# Mutating a nanobody against an FMN-binding protein

The target was a pyridoxamine 5'-phosphate oxidase-related, FMN-binding protein from the Terrabacteria group.

Target sequence: MDLEEAVAVVRQQHRAVLSTLRADGTPQMSPVLATTDDAGHVTVSTSEKSAKVRNLRRDPRAWLCVLPDEFFGRWVQVEGDVEIVELPDAMPLLEEYFRSISGEHDDWEQYRAAMRDEGRVLLRVTPTRAVSAPTG

Starting nanobody, numbered sequentially along the chain: QVQLQESGGGLVQAGGSLRLSCAASGNIDHLFGIGWYRQAPGKEREFVAAITRRGGTNYADSVKGRFTISRDNAKNTVYLQMNSLKPEDTAVYYCASADFEYWGQGTQVTVSS

This is the structural model for those sequences.
Amino acid sequence: MDLEEAVAVVRQQHRAVLSTLRADGTPQMSPVLATTDDAGHVTVSTSEKSAKVRNLRRDPRAWLCVLPDEFFGRWVQVEGDVEIVELPDAMPLLEEYFRSISGEHDDWEQYRAAMRDEGRVLLRVTPTRAVSAPTG
Amino acid sequence: QVQLQESGGGLVQAGGSLRLSCAASGNIDHLFGIGWYRQAPGKEREFVAAITRRGGTNYADSVKGRFTISRDNAKNTVYLQMNSLKPEDTAVYYCASADFEYWGQGTQVTVSS
Repeated sequence: MDLEEAVAVVRQQHRAVLSTLRADGTPQMSPVLATTDDAGHVTVSTSEKSAKVRNLRRDPRAWLCVLPDEFFGRWVQVEGDVEIVELPDAMPLLEEYFRSISGEHDDWEQYRAAMRDEGRVLLRVTPTRAVSAPTG
Repeated sequence: QVQLQESGGGLVQAGGSLRLSCAASGNIDHLFGIGWYRQAPGKEREFVAAITRRGGTNYADSVKGRFTISRDNAKNTVYLQMNSLKPEDTAVYYCASADFEYWGQGTQVTVSS
């Protein structure tokens, strides 16, 4: 599966498992919501205090398995290098992330206040490899 | 920071009802949704029910028709109405955000025969 096709799948299927590396090289996996931006990155919002962020500050490699809604649906694995974008620069990216998954927010000022209070960061994954299983 | 707090657990006889509440300390609209999970002693934590930001609901097969999830946006609270309770529903019940970033501390539900 080419990278462009994989990015298109992530735009439509947001539930994923993110894998990052602990200091000893073992994986840590966590559920996340993923989407894409217009430049072909896979994006994830998370707390700056999370274990996944600590791991990515040390080793910026990530793997995402993006899951289908249906039992026999298509899954996609995307792997790549992560840029951790912090506030304030992350704010427009966090807004687009929300818009992509859930549509327009009813009160963007309230949204922005919540992002600052929670210390949210935007993980921006540049895909380097993609894998998919056959459907059916 | 967002904190989730469960309440409404307790002891109830089989066939009875309880309503659990998941109250948030802040606005939760950006969390995409809230789900309920439960863990019985010696068992893995399992999904019970979820409600999305736009009101869509989803239920585990074991609770369909007996449990109802609902949301009161004005109170930043999600409810789990549990009817026709069975001893196998005995567990600690947790609420969590849809992105799994936030979890409550849990509330005990005990269903006696």

All structures and binding effects here were computed, so they are predictions rather than experimental findings.

## D99N and Y102W

In the binder's CDR3, D99 formed a salt bridge with target R120, while Y102 hydrogen-bonded to and packed against target E118. With D99N and Y102W applied, predicted binding was reduced, and the starting design remained the baseline. The variant could not be placed reliably. Neutralizing the aspartate or losing the tyrosine hydroxyl may have been responsible.

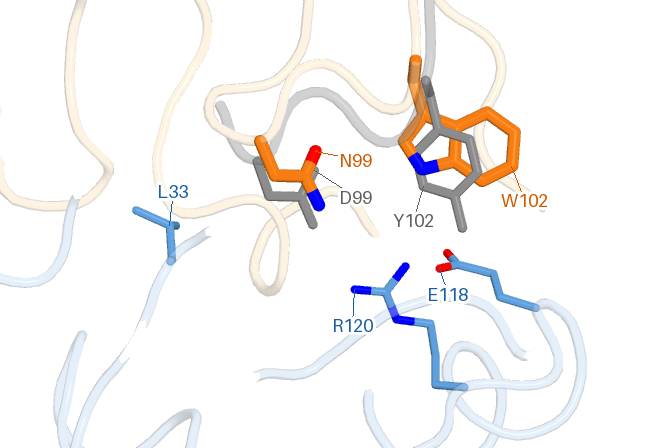
D99N and Y102W near target L33, E118 and R120, with old side chains gray, new ones orange and target residues blue. In every panel, a dashed line is a polar contact in that particular model; the description keeps to bonds found in a majority of the models.

## F32Y and R54Y

F32 in CDR1 lay against target L33, Y97, F98, I101 and S102, and R54 in CDR2 hydrogen-bonded to that serine's backbone. Together, F32Y and R54Y lowered predicted binding, so neither was kept. No dependable pose emerged. A hydroxyl might suit this largely hydrophobic patch poorly, though losing the arginine could also explain the result.

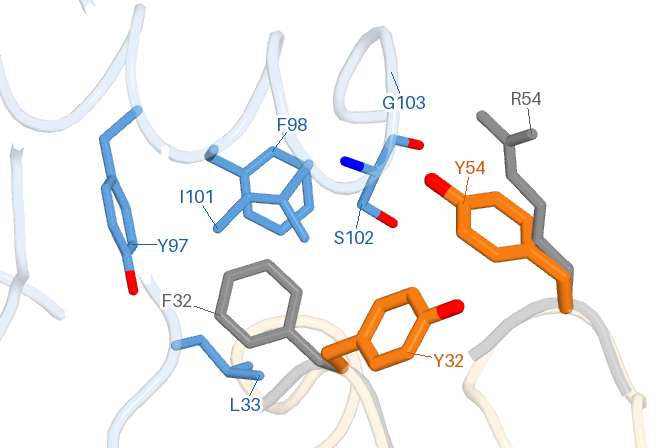
F32Y and R54Y overlaid on the earlier pose, beside target L33, Y97, F98, I101 and S102.

## F32L

F32L alone replaced the ring on that hydrophobic patch with a smaller, branched side chain. This design was predicted to bind more tightly and became the baseline. L32 kept the contacts with target L33, Y97, F98 and I101, while binder R54 now packed against target S102. Leucine probably fitted the space better while remaining nonpolar.

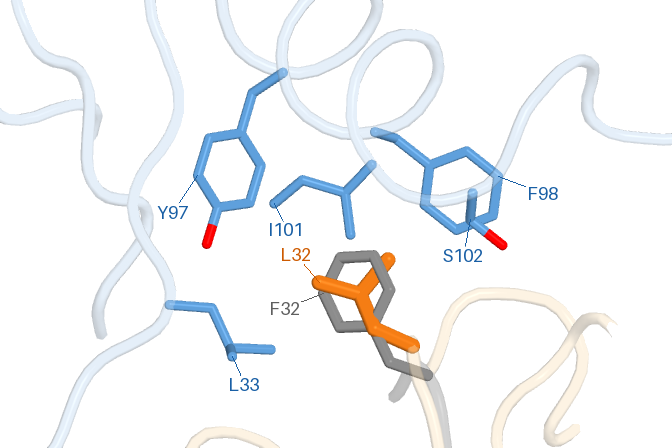
F32L with target L33, Y97, F98, I101 and S102.

## D29S and H30F

In CDR1, D29 sat near the like-charged target D106. H30 touched target Y111, A114 and M115 and hydrogen-bonded to E118. D29S and H30F made the modelled binder stickier, and both were carried forward.

S29 hydrogen-bonded to target H105, and F30 packed against the histidine's former partners. Binder V2 gained a backbone hydrogen bond to target E118, and binder E101 a salt bridge to target R120, although binder R53 lost hydrogen bonds. Relief of charge repulsion, better hydrophobic packing or both could explain the gain.

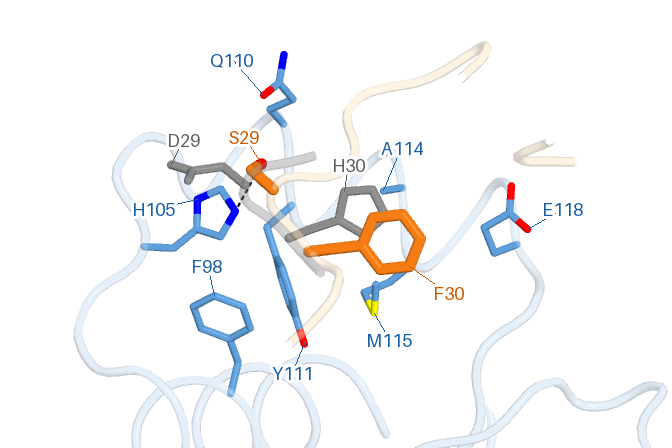
H30F and D29S with target H105, Q110, Y111, A114, M115 and E118.

## S29M, R53N and E101Y

Binder S29 hydrogen-bonded to target H105. R53 in CDR2 touched target F98 and S102 and paired with D106. E101 in CDR3 hydrogen-bonded to target T46 and formed salt bridges with K52 and R120. With S29M, R53N and E101Y applied, predicted binding fell sharply, and the baseline stood.

M29 still touched target H105, but N53 reached only F98 and Y101 only S47. The lost salt bridges may have contributed, though no single mutation could be blamed.

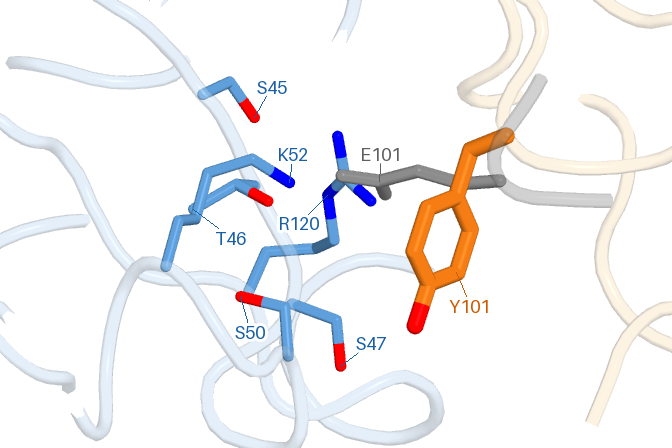
E101Y with target T46, S47, K52 and R120.

## R53Y and R54F

Both CDR2 arginines touched target S102. R53 also met target F98 and D106, and R54 hydrogen-bonded to the backbone of target I101. The predicted effect of R53Y and R54F was a large loss of binding, so both were dropped. The rings preserved the packing but not the salt bridge or hydrogen bond, suggesting that packing alone was insufficient here.

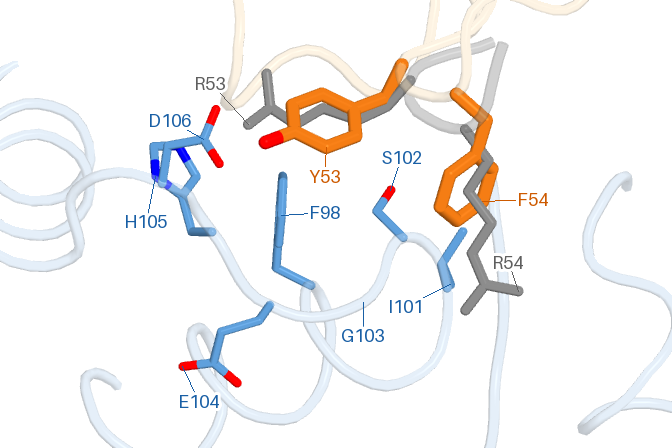
R53Y and R54F with target F98, I101, S102 and D106.

## R54N and Y102K

Binder R54 contacted target I101 and S102, and binder Y102 hydrogen-bonded to target E118 and R120. The design carrying R54N and Y102K was predicted to bind far less tightly and was discarded. Its position on the target was uncertain. Asparagine may have been too short, or lysine unwelcome beside the positive target R120.

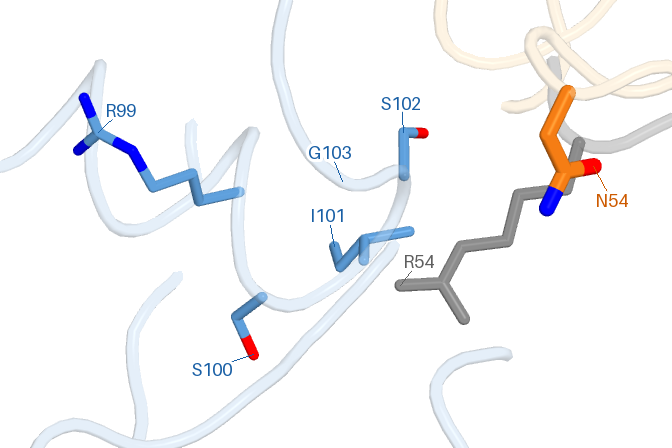
R54N with target I101, S102 and G103.

## T52S, T57I and F100A

T52 and T57 in CDR2 had no persistent target contacts, while F100 in CDR3 rested on target P31. T52S, T57I and F100A made the binder stickier in the prediction and formed the new baseline.

A100 still touched target P31, S52 and I57 made no lasting contact, and binder R53 exchanged packing on target S102 for a hydrogen bond. The ring at position 100 seemed dispensable, but the contacts did not clearly explain the gain.

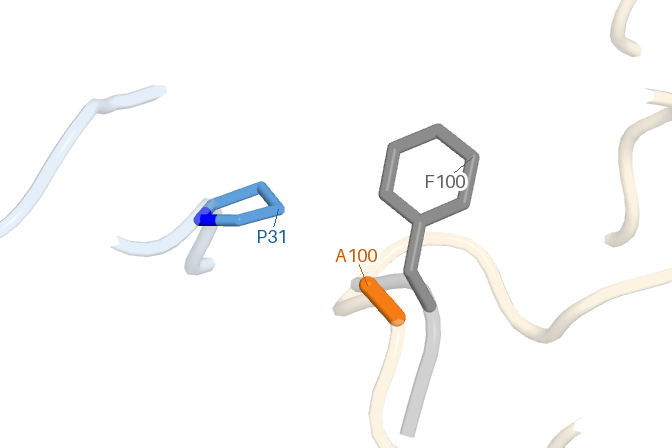
F100A with target P31.

## N27D, S29K and Y102F

N27 in CDR1 hydrogen-bonded to the backbone of target Q110 and packed against Q110 and A114. Binder S29 hydrogen-bonded to target H105 and Q110, and binder Y102 to target E118 and R120. With N27D, S29K and Y102F applied, expected binding dropped steeply, leaving the baseline unchanged. No reliable complex was obtained. Each mutation removed a neutral hydrogen-bond donor, and any of these losses could have mattered.

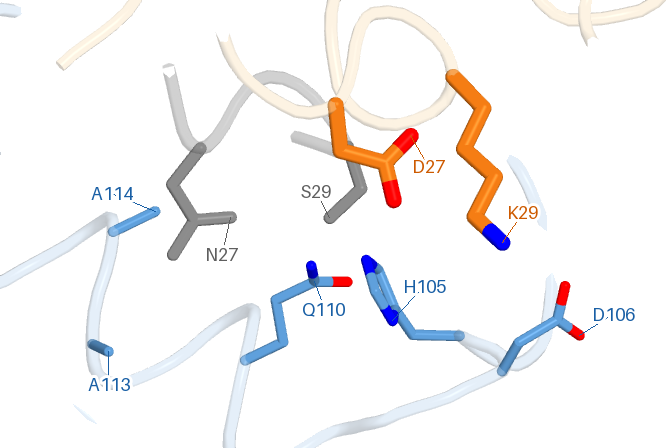
S29K and N27D overlaid on the earlier pose, beside target H105, Q110 and A114.

## N58D and A100G

N58 in CDR2 grazed target R15 and D69, and binder A100 touched target P31. N58D and A100G did essentially nothing to predicted binding and were not kept. D58 found no stable partner, G100 only brushed P31, and binder S29 and R53 lost hydrogen bonds. Either these changes mattered little or their effects cancelled.

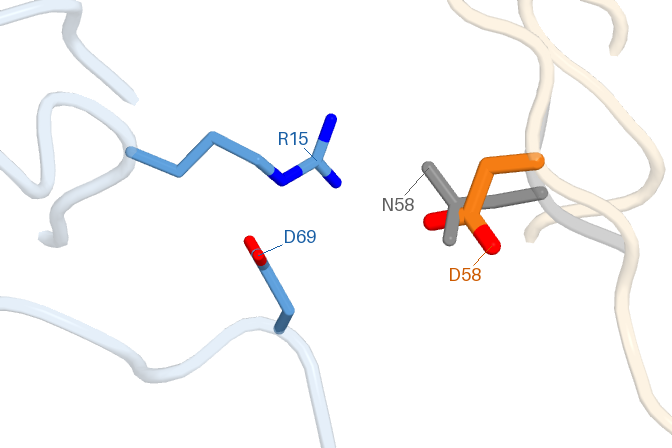
N58D with target R15 and D69.

## N27Q, L32W and D99N

Binder N27 contacted target Q110 and A114, binder L32 occupied the hydrophobic patch, and binder D99 paired with target R120. The N27Q, L32W and D99N design was predicted to bind much more weakly and was set aside. It had no trustworthy pose. Tryptophan may have crowded a site where leucine had outdone phenylalanine, although the lengthened amide and lost charge were also candidates.

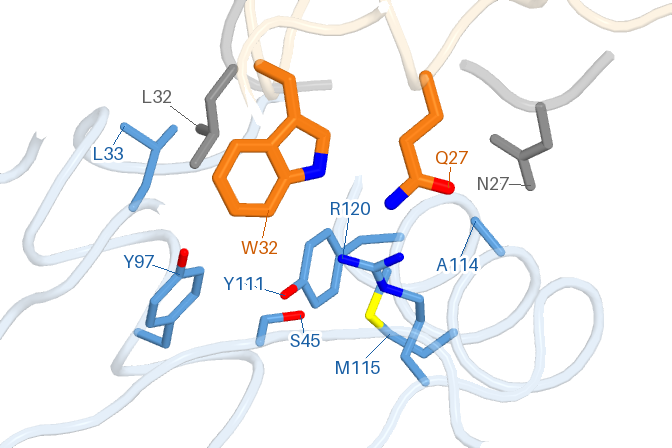
N27Q and L32W overlaid on the earlier pose, beside target L33, Y97, Y111 and A114.

## F30H and L32P

Binder F30 packed against target Y111, A114, M115, E118 and R120, and binder L32 against target L33, Y97, F98 and I101. F30H and L32P left the modelled binder far less sticky, so the baseline stayed. The binding orientation was unresolved. Histidine restored a more polar ring, and proline may have distorted CDR1 while offering less hydrophobic surface.

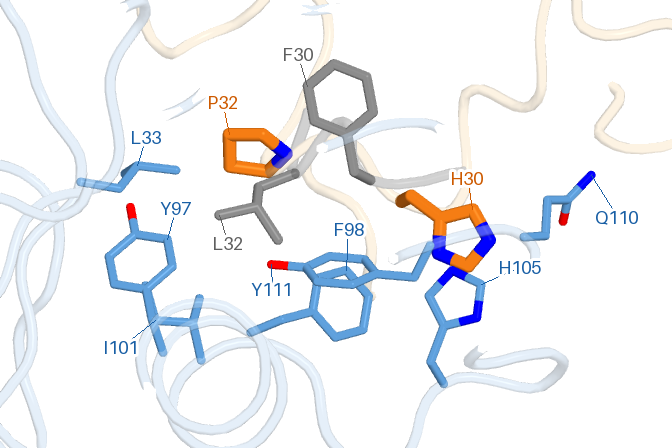
F30H and L32P overlaid on the earlier pose, beside target L33, Y97, F98, I101 and Y111.

## N58H

Binder N58 made only glancing contact with target R15 and D69. With N58H applied, predicted binding was maintained, and the baseline was retained. H58 merely brushed target D69, so one marginal contact had apparently replaced another.

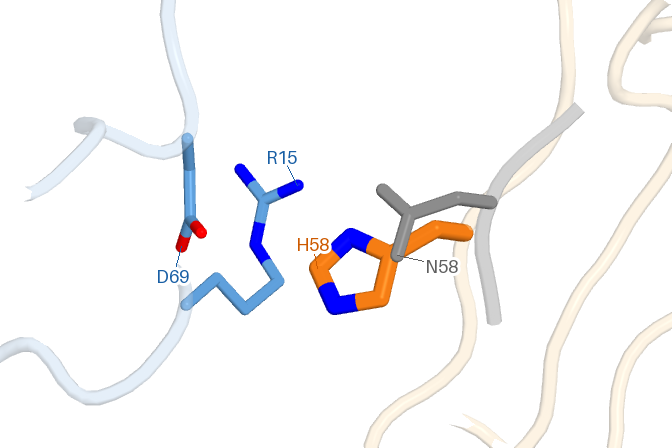
N58H with target R15 and D69.

## N58D and E101I

Binder N58 again lay near target R15 and D69. Binder E101 hydrogen-bonded to target T46 and the S47 backbone and formed salt bridges with K52 and R120. N58D and E101I improved predicted binding, and both entered the baseline.

D58 now formed a salt bridge with target R15, binder I101 packed against target S47, and binder R54 lost its hydrogen bond to the target backbone. The glutamate's salt bridges were thus dispensable here, perhaps because burying a charge costs hydration. N58D had earlier brought no gain alongside A100G, but neither mutation was tested alone.

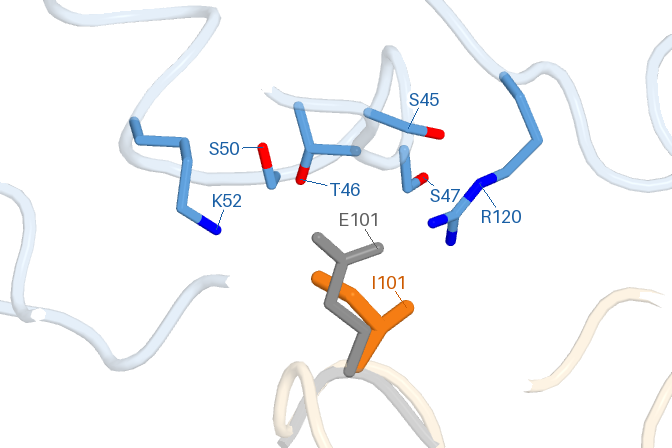
E101I with target T46, S47, K52 and R120.

## N27T and R53H

Binder N27 hydrogen-bonded to the target Q110 backbone and touched A114. Binder R53 packed against target F98 and hydrogen-bonded to S102. The N27T and R53H design was computed to bind far less tightly and was not carried forward.

H53 preserved the arginine's contacts, whereas T27 only packed against target Q110, and binder D58 lost its salt bridge. The contacts pointed toward position 27, but losing the arginine's charge could also have hurt.

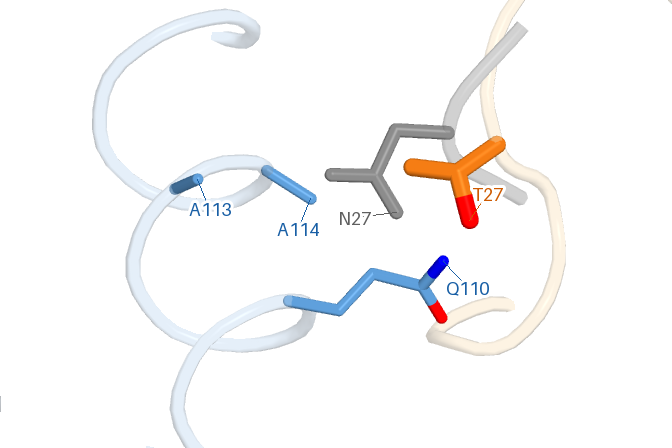
N27T with target Q110, A113 and A114.

## F30S

The ring of binder F30 covered target Y111, A114, M115, E118 and R120. F30S rendered the modelled binder much less sticky, and phenylalanine stayed. S30 hydrogen-bonded to target E118 but lost the ring's packing. Binder V2 lost its hold on E118, and binder S29 shifted its hydrogen bonding from target H105 toward Q110. A small polar group apparently could not replace a broad hydrophobic anchor.

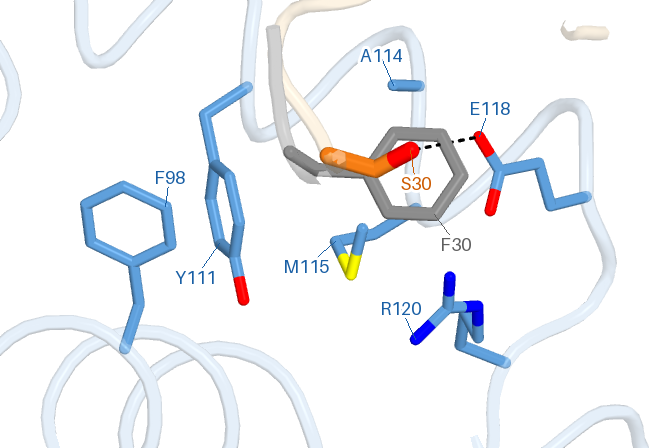
F30S with target Y111, A114, M115, E118 and R120.

## D99W

Binder D99 still formed its salt bridge with target R120. With D99W applied, predicted binding was greatly reduced, and the mutation was dropped. The variant had no well-defined pose. Tryptophan added bulk and removed the charge. Both designs containing D99N had also fared worse, consistent with a role for the charge, although they carried other mutations.

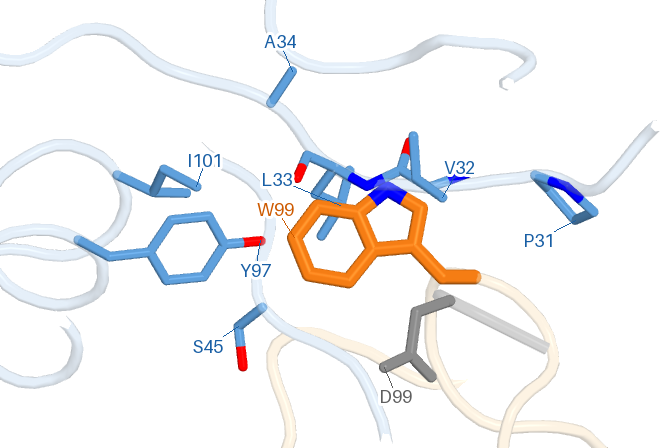
D99W overlaid on the earlier pose, beside target P31, L33, S45 and Y97.

## S29K and D58Y

Binder S29 hydrogen-bonded to target H105 and Q110, and binder D58 paired with target R15. S29K and D58Y cut predicted binding severely, and neither was kept. The complex could not be modelled with confidence. Lysine may have been too long for the serine's site, and tyrosine could not form the salt bridge.

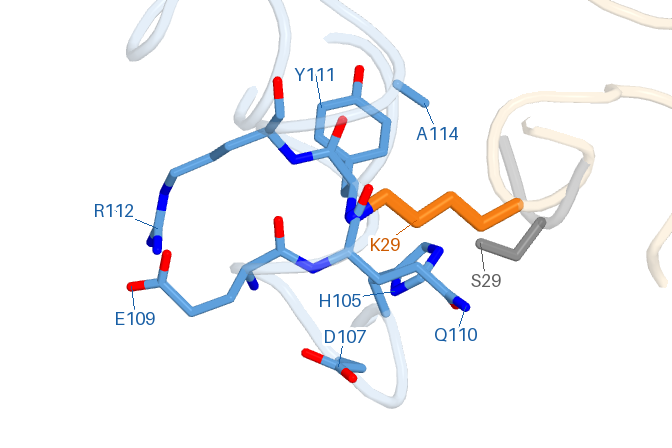
S29K overlaid on the earlier pose, beside target H105, Q110 and Y111.

## What the target favored

The best design carried D29S, H30F, F32L, T52S, T57I, N58D, F100A and E101I. It was predicted to bind far better than the start, with a confidently modelled interface.

Final sequence: QVQLQESGGGLVQAGGSLRLSCAASGNISFLLGIGWYRQAPGKEREFVAAISRRGGIDYADSVKGRFTISRDNAKNTVYLQMNSLKPEDTAVYYCASADAIYWGQGTQVTVSS

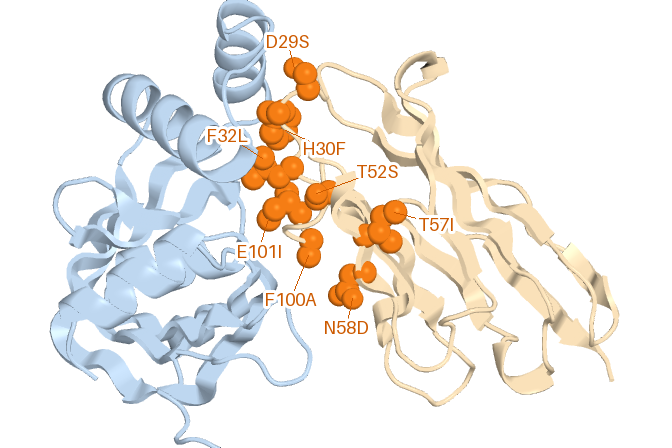
The final complex, with the target pale blue, the binder pale orange and the mutated side chains as orange spheres.

The predictions favored hydrophobic anchors in CDR1: phenylalanine at binder position 30 against target Y111, A114 and M115, and leucine at 32 against target L33, Y97, F98 and I101. They also favored aspartate at binder position 99, facing target R120. Single mutations supported these choices.

Support elsewhere came from combined mutations. The predictions favored N27 and S29 hydrogen-bonding near target Q110 and H105, arginines at 53 and 54 beside target S102, and Y102 engaging target E118 and R120. The best design also placed an acid opposite target R15, alanine on target P31 and isoleucine against target S47.

The predictions argued against a small polar residue at binder position 30, an aromatic ring at 32 and tryptophan at 99. Less directly, they discouraged charged or long side chains at 29, proline at 32 and replacing the CDR2 arginines.